# An antibody Fv against a DUF3127 domain-containing protein

A proline on one of the target's strands marked the site, with tryptophan, tyrosine and isoleucine side chains of the starting antibody gathered around its ring. The target was a DUF3127 domain-containing protein from Bacteroidota, possibly one domain of the full protein.

Target sequence: MALEIEGILQQVLPEVNGTSKTGNPWVKQDFVIETTEDQYPKKVNFSLWGDKVADFKQYTTGDKIKVSFNLESREYNGRWYTEARAWKVELVDNNGFVGGAGNQSSDIPSIPASPLLPSDNGTDDLPF

Starting Fv: VH: QVQLVQSGAEVKKPGSSVKVSCKASGGSITSRIMHWVRQAPGQGLEYLGYIWAYIDTTNYNEKFKGRVTITADKSTSTAYMELSSLRSEDTAVYYCARDGDYDYNDRSAYWGQGTMVTVSS VL: DVVMTQSPLSLPVTLGQPASISCRSSQSLLDDYGNQLLYWFQQRPGQSPRRLIYKASNRSSGVPDRFSGSGSGTDFTLKISRVEAEDVGVYYCMQSLQQPYTFGQGTKLEIK

Folding the sequences together gives this model.
């Protein structure tokens, strides 16, 4: 099931990249939105992985965007860490109805598998 | 829809080099991983390596011992594979392939038409 | 290198009947995020490869639903529920867990 939220892009954090021990390349970029929906605005951090990071370059701080994401948590030493992983980003109200950063084609599945990058090199890049 | 169009067939002498081009339309060649694969006549598929121009990363199958170089030209939307010190066993159809745009690990979703490289004396 | 082994290597099938192709890897293709990094390609006579299945079970766009992939770990299967004349060709599995990516030997599907 797709989770979606709208907000104003507030911050784009630095990209990080590398190559896993098995030879597969990866890239990650976090970004923060401020929600525009009901009630009190909140800041939400998302992680964007892989090929989608390049597509994200079309957005700038101040854009109103809709983020489609998955939630996934990992346990480490009795503590749970939750990540909101974006898989699609679309402009809202700024430039009409242009599609998202994911270059969605009509042939792409409507519910993506959780986007995960290889973690072979991940001991340096990801929390346990 | 992404389309990959490769350069035409080539006939080469042993010891020379060949450079095959792969031009993409309908999608970026820098934002996705571009792979190179070959197929000798009557044989299966063999992986040569990849380029991900977005992060300036390449990886080559060590079987070719540095004879393969993969590059990309962002301005022409064209990837290149160069194979040096050609031998008769390098006779094959060479393919480029691009990852898909939607999903994580969407490997080799689009393929070029292939380029026949014949190495003979 | 990860070794990919297909069986059978030759598969004669009667039109309209099911076909099944096995692919076995020399190590698990499960990544740390639960993905099975296994792919299926079809190569019709005289054509370039066409991806049918990615990540073991996801059908590529434009691929008929008579094609399905399954399996996990080291054992994977491509099934065709009802073989049609256009399905003639060679089928390859490929792994993307580890560089260099490697392919199975191919399974030649023929109509008998």
């Amino acid at each position: 099931m797709a989770l979606e939220i709208e907000g104003i892009l507030q911050q784009v954090l630095p990209e990080v990249n590398g190559t896993s021990k098995t030879g597969n390349p990866w890239v990650k970029q976090d970004f923060v939105i401020e929600t525009t929906e009901d009630q009190y605005p909140k800041k939400v951090n998302f992680s964007l992985w892989g090929d989608k990071v390049a597509d994200f370059k079309q957005y700038t701080t101040g854009d109103k965007i809709k983020v489609s994401f998955n939630l996934e948590s990992r346990e480490y030493n009795g503590r749970w860490y939750t990540e909101a992983r974006a898989w699609k980003v679309e402009l809202v109200d700024n430039n009409g109805f242009v599609g998202g950063a994911g270059n969605q084609s009509s042939d792409i599945p409507s519910i993506p598998a959780s986007p995960l990058l290889p973690s072979d090199n991940g001991t340096d890049d990801l929390p346990f | 829809q992404v389309q990959l169009v490769q350069s035409g067939a080539e006939v080469k002498k042993p010891g020379s080099s060949v450079k095959v081009s792969c031009k993409a339309s309908g999608g970026s060649i820098t934002s996705r991983i571009m792979h190179w694969v070959r197929q000798a006549p009557g044989q299966g598929l063999e992986y040569l390596g990849y380029i991900w121009a977005y992060i300036d990363t390449t990886n080559y199958n060590e079987k070719f011992k540095g004879r393969v170089t993969i590059t990309a030209d962002k301005s022409t939307s064209t990837a290149y594979m160069e194979l040096s010190s050609l031998r008769s066993e390098d006779t094959a159809v060479y393919y480029c392939a691009r990852d898909g745009d939607y999903d994580y690990n969407d490997r080799s979703a689009y393929w070029g038409q292939g380029t026949m490289v014949t190495v003979s004396s | 290198d990860v070794v990919m082994t297909q069986s059978p290597l030759s598969l004669p099938v009667t039109l309209g009947q099911p076909a099944s192709i096995s692919c076995r890897s020399s190590q698990s293709l499960l990544d740390d995020y639960g993905n099975q990094l296994l792919y299926w390609f079809q190569q019709r006579p005289g054509q370039s490869p066409r991806r049918l299945i990615y990540k073991a079970s996801n059908r590529s766009s434009g691929v008929p639903d008579r094609f399905s992939g399954s399996g996990s770990g080291t054992d994977f299967t491509l099934k065709i529920s009802r073989v049609e004349a256009e399905d003639v060709g060679v089928y390859y599995c490929m792994q993307s867990l580890q560089q260099p990516y490697t392919f199975g030997q191919g399974t030649k599907l023929e109509i008998k």

None of these antibodies was made or assayed, and all structures and binding effects were computed. Antibody residues are marked HC (heavy chain) or LC (light chain) and numbered sequentially along each chain. The reference, initially the starting Fv, was always the best design so far.

## The heavy-chain loops

The first variant was HC Y54P/G100D with LC S61R. HC Y54, in CDR-H2, hydrogen-bonded to target E15 and lay against A54 and K57. HC G100 grazed target D51, and LC S61 had no lasting contact. The variant was predicted to bind far worse, and no reliable complex emerged. Proline may have cost the tyrosine's contacts, or the aspartate may have been repelled by target D51, but the mutations could not be separated.

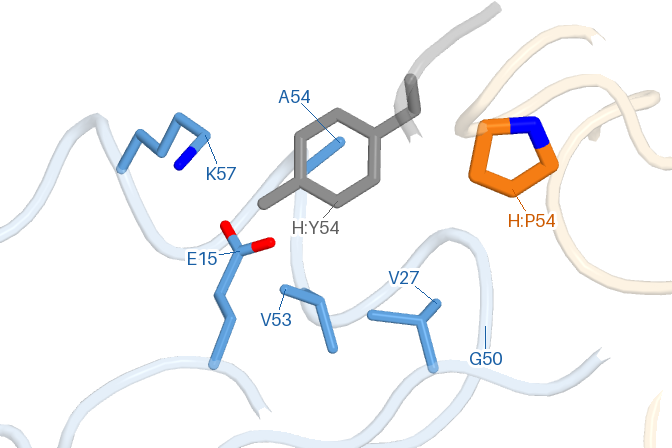
HC Y54P is shown with the old side chain in gray, the new one in orange, and target residues including E15, A54 and K57 in blue. These views use one predicted model apiece and draw its polar contacts as dashes; the discussion ignores those that don't recur across predictions.

HC R32N was paired with LC S61Y. HC R32, in CDR-H1, formed salt bridges with target D51 and D55 and a hydrogen bond to the D51 backbone, while LC S61 lay outside the contact surface. Predicted affinity stayed about level. In a shifted pose, the asparagine still rested on target D51 and the tyrosine found no partner. The arginine's salt bridges therefore seemed dispensable, perhaps because water competes well for exposed charges.

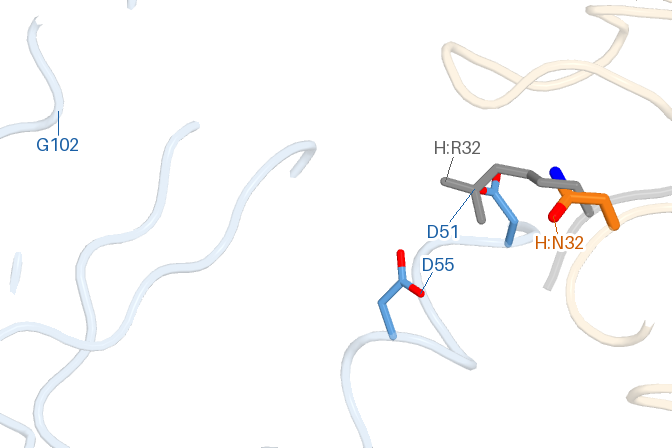
HC R32N is drawn beside target D51 and D55.

Next came HC Y104R with LC D32G. HC Y104, in CDR-H3, had no settled partner, and LC D32, in CDR-L1, brushed target R74. The pair was predicted to diminish binding. The arginine reached target P115, while the glycine remained at the fringe of R74. Removing a negative charge near that target arginine may have hurt, although the contacts did not establish a cause.

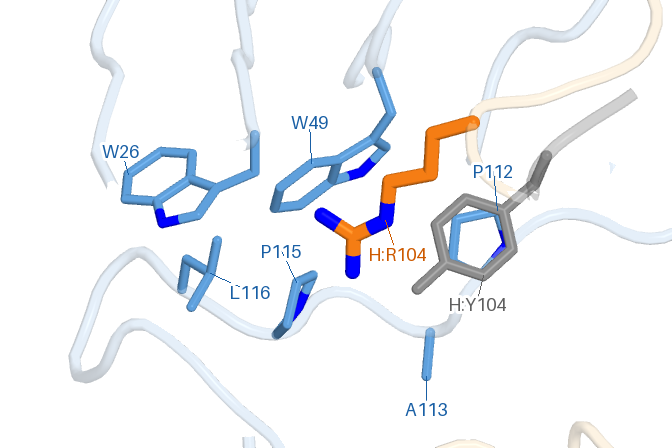
HC Y104R is shown near target W26, W49 and P115, with the old binder superimposed on the new pose.

HC Y104F with LC Y54T changed the same CDR-H3 tyrosine and a framework tyrosine, neither in regular contact with the target. Predicted binding was essentially unchanged. The phenylalanine stayed free, the threonine met target L126, and a shift in pose removed a hydrogen bond from the HC Y102 backbone to target K52. Neither mutated tyrosine appeared essential here.

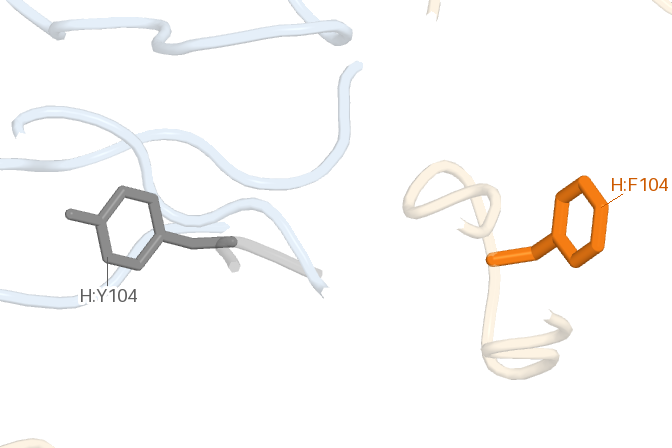
HC Y104F is shown with no target residue near enough to draw.

## CDR-H2 and the light-chain loops

Another variant combined HC R32K/W52Y with LC N35Y. HC R32 paired with target D51 and D55, and HC W52 spread across target P25, W26, V27, G50 and D51. LC N35, in CDR-L1, made no persistent contact. The variant was predicted to bind about as well as the reference. The lysine kept the salt bridge to target D51, HC Y52 covered P25 and V27, and LC Y35 stayed unengaged. As the pose adjusted, HC Y54 also reached target V27, possibly compensating for the smaller ring nearby.

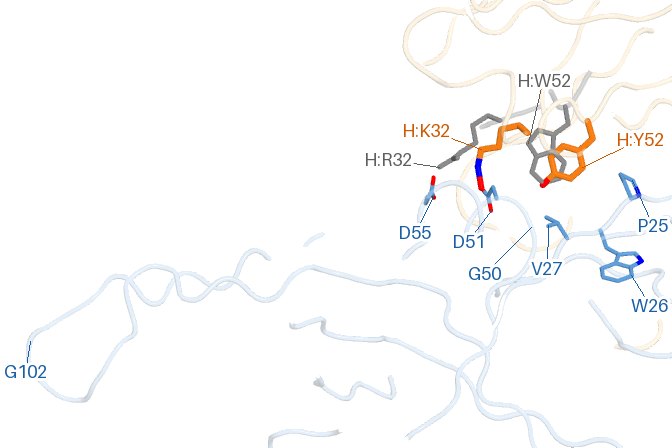
HC W52Y and HC R32K are drawn with target P25, W26, V27, D51 and D55.

HC Y54K with LC D32N replaced the tyrosine bonded to target E15 and the aspartate at the edge of target R74. Predicted affinity fell steeply, and the antibody could not be placed with confidence. Lysine could in principle pair with a glutamate, but its flexible chain was probably a poor substitute for a flat ring. The light-chain mutation may also have contributed.

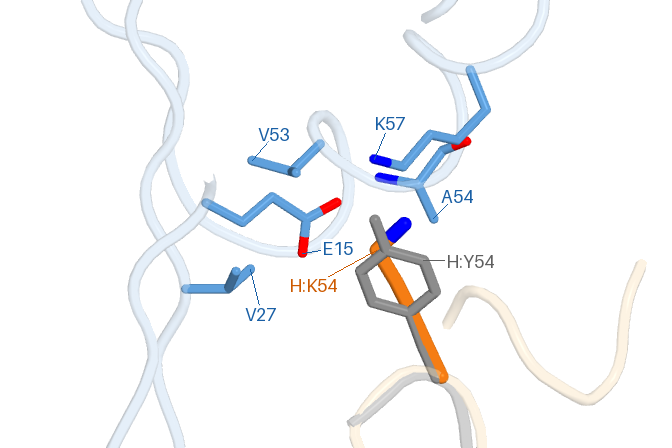
HC Y54K is overlaid on the reference pose among target E15, A54 and K57.

HC R107W with LC Y33R altered two marginal contacts: CDR-H3 arginine skimming target N24, and CDR-L1 tyrosine skimming target R74 and R85. Predicted affinity hardly moved. The tryptophan made no stable contact, and LC R33 lay against target R85 despite their like charges. The pose shifted, and hydrogen bonds to target D51 and K52 were lost. The added packing may have offset these costs.

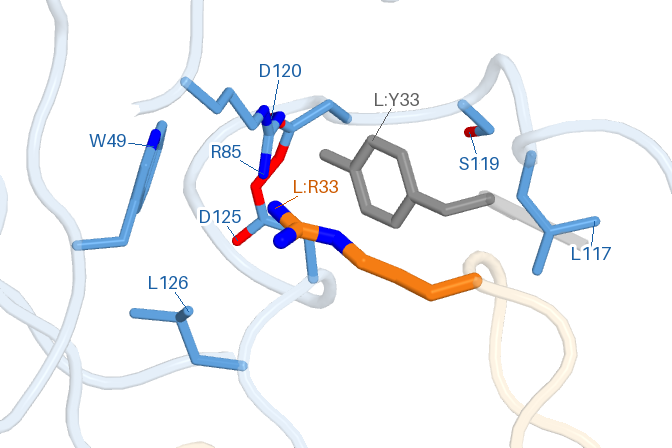
LC Y33R is shown with target W49, R85, D125 and L126.

HC Y54V/D103M was combined with LC Q99R. HC Y54 sat against target E15, A54 and K57, whereas HC D103 had no regular partner. LC Q99, in CDR-L3, touched target G23 and shared a backbone hydrogen bond with T22. These mutations were predicted to diminish binding greatly, leaving no trustworthy pose. Valine lacks tyrosine's reach and hydroxyl, a plausible explanation consistent with the earlier replacements, though disruption of CDR-L3 was also possible.

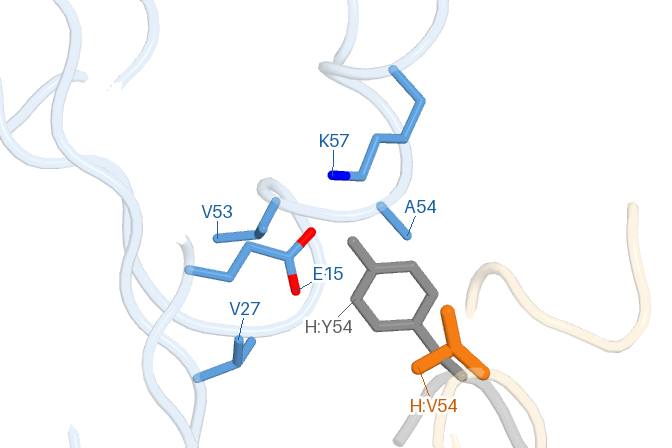
HC Y54V is placed on the reference pose beside target E15, V27, A54 and K57.

## CDR-L1 and the target strands opposite

HC R32K/W52Y returned, this time with LC Y33W. The original heavy-chain residues contacted the target around D51 and P25, and LC Y33 only grazed target R74 and R85. The combination was predicted to boost binding and became the reference. In a shifted pose, LC W33 lay across target E72, S73, R74, R85 and P127, and HC Y104 gained a hydrogen bond to target R85. Because the same heavy-chain pair had been neutral alongside LC N35Y, the tryptophan was the likeliest source of the gain. Its broad, electron-rich ring probably suited the flat, charged ends of the arginines.

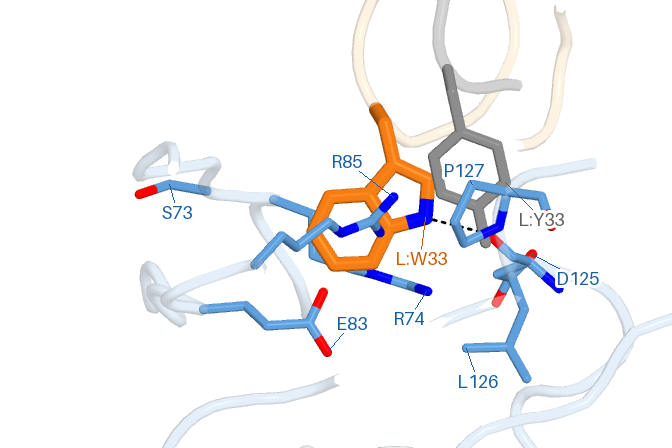
LC Y33W is drawn with target S73, R74, R85 and P127.

HC Y50T/Y54A with LC W33K then exchanged three aromatic residues. HC Y50 hydrogen-bonded to the target G23 backbone and leaned on P25, HC Y54 contacted target E15, V27 and A54, and LC W33 covered the patch around target R74 and R85. The variant was predicted to bind much worse and gave no dependable pose. Lost ring packing and a lysine facing arginines were both plausible causes, and neither could be singled out.

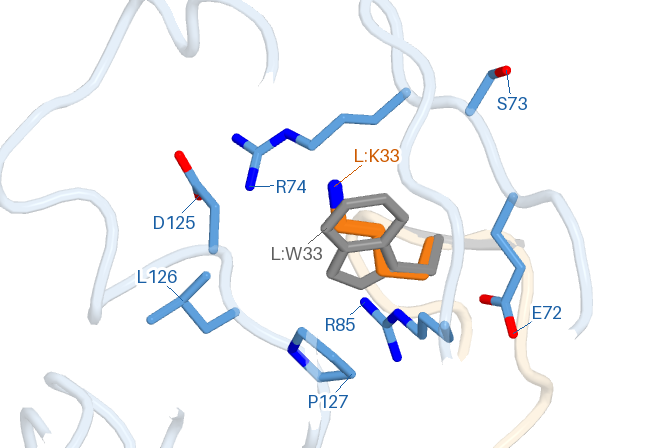
LC W33K is superimposed on the reference pose near target E72, R74 and R85.

HC A53P with LC N35K changed CDR-H2 and CDR-L1 residues that had no sustained target contact. Predicted affinity rose, and both mutations were carried forward. The lysine formed a salt bridge with target E72, which tyrosine at that position could not have supplied. The proline stayed off the target but may have stiffened its loop, so the credit remained shared.

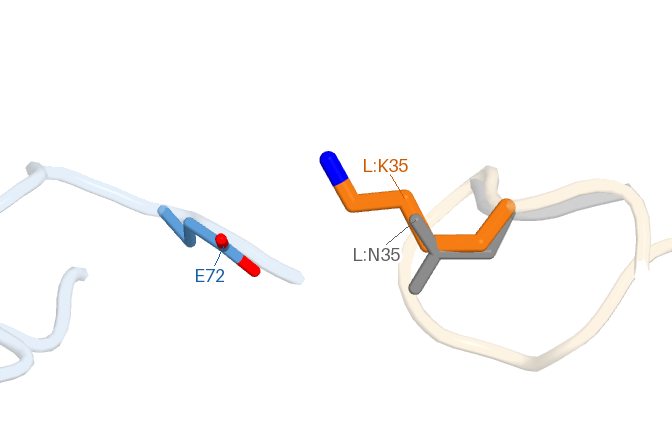
LC N35K is shown with target E72.

## The edges of CDR-H2 and CDR-H3

In HC N59R/Y102S, the original asparagine lightly touched target G23 and the tyrosine lightly touched target K52. Predicted binding was comparable to that of the reference, which was retained. The arginine settled against target G23, while the serine only brushed D51. Either both changes mattered little or their effects cancelled.

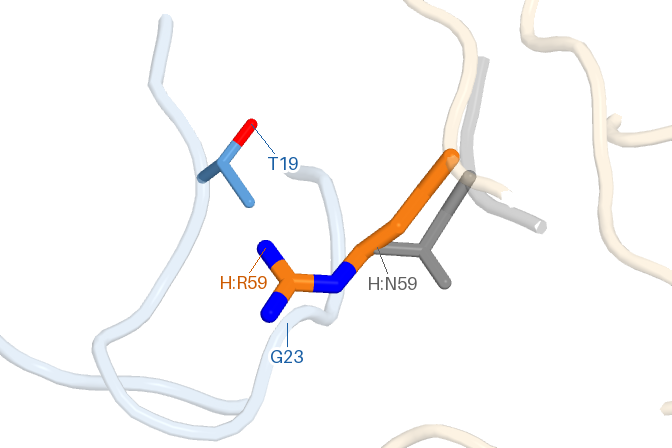
HC N59R is drawn near target T19 and G23.

HC N59R/N105L again replaced the asparagine near target G23, now together with a CDR-H3 asparagine that lacked a steady partner. This variant was predicted to bind better and became the reference. HC R59 again rested on target G23, the leucine made no lasting contact, and a change in pose restored the hydrogen bond from the HC Y102 backbone to target K52. The leucine may have reshaped CDR-H3, or keeping HC Y102 may have let a benefit of the arginine show. The contacts did not distinguish these explanations.

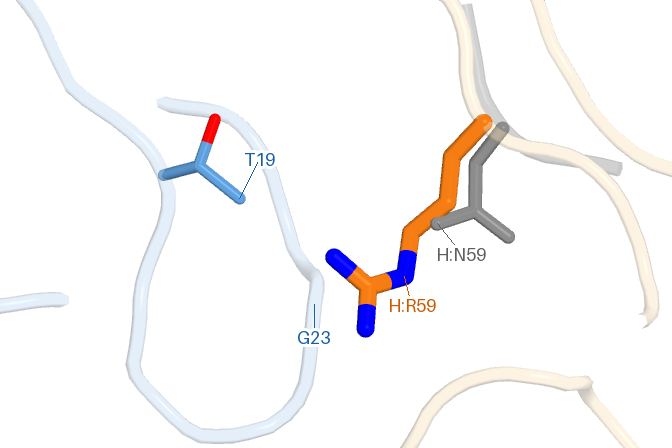
HC N59R is shown in this variant with target T19 and G23.

## CDR-L1 and CDR-L2

LC D32N/K55V replaced an aspartate that by now formed a salt bridge with target R74, along with a CDR-L2 lysine that made no regular contact. Predicted affinity fell sharply. The asparagine only skimmed target R74, D124 and L126. The pose also moved, separating HC Y54 from target V53 and LC W33 from target E83. Loss of the charge pair was the likely reason. Every variant that removed LC D32 was predicted to bind worse, although none changed it alone.

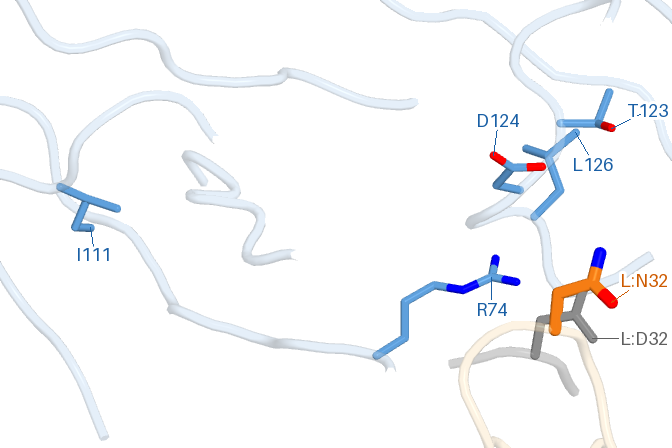
LC D32N is drawn with target R74, D124 and L126.

## The whole interface

The best design carried HC R32K/W52Y/A53P/N59R/N105L and LC Y33W/N35K. It was predicted to bind far better than the starting Fv, and its interface was modelled with confidence.

Final Fv: VH: QVQLVQSGAEVKKPGSSVKVSCKASGGSITSKIMHWVRQAPGQGLEYLGYIYPYIDTTRYNEKFKGRVTITADKSTSTAYMELSSLRSEDTAVYYCARDGDYDYLDRSAYWGQGTMVTVSS VL: DVVMTQSPLSLPVTLGQPASISCRSSQSLLDDWGKQLLYWFQQRPGQSPRRLIYKASNRSSGVPDRFSGSGSGTDFTLKISRVEAEDVGVYYCMQSLQQPYTFGQGTKLEIK

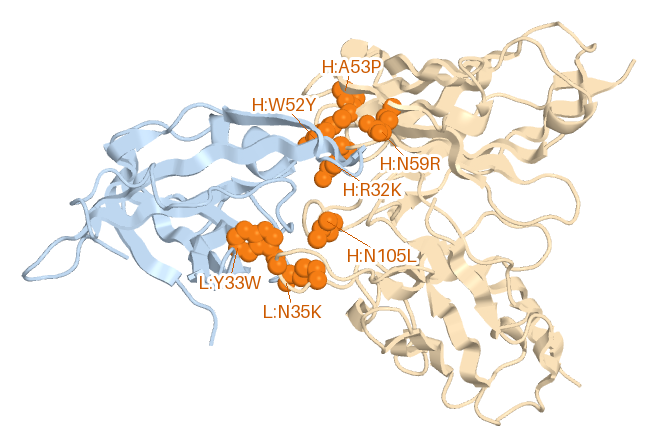
The final complex is shown with the target in pale blue, the binder in pale orange, and side chains that differ from the start as orange spheres.

The predictions favored aromatic rings on two target patches. On one, HC Y54 hydrogen-bonded to target E15 and K57 and nestled against V27, V53 and A54, while HC I33, Y50 and Y52 surrounded target P25. Either tyrosine or tryptophan served at HC 52. On the other, tryptophan at LC 33 covered target R74 and R85, flanked by complementary charges: aspartate at LC 32 for target R74 and lysine at LC 35 for target E72.

CDR-L3 held target T22 through N24 largely by backbone hydrogen bonds, and its side-chain preferences were little explored. HC 32 accepted arginine, lysine or asparagine, while HC P53, R59 and L105 were favored only as parts of combinations. Although every variant carried several mutations, the predictions consistently argued against small or nonaromatic replacements for HC Y54 and against removing the negative charge at LC 32.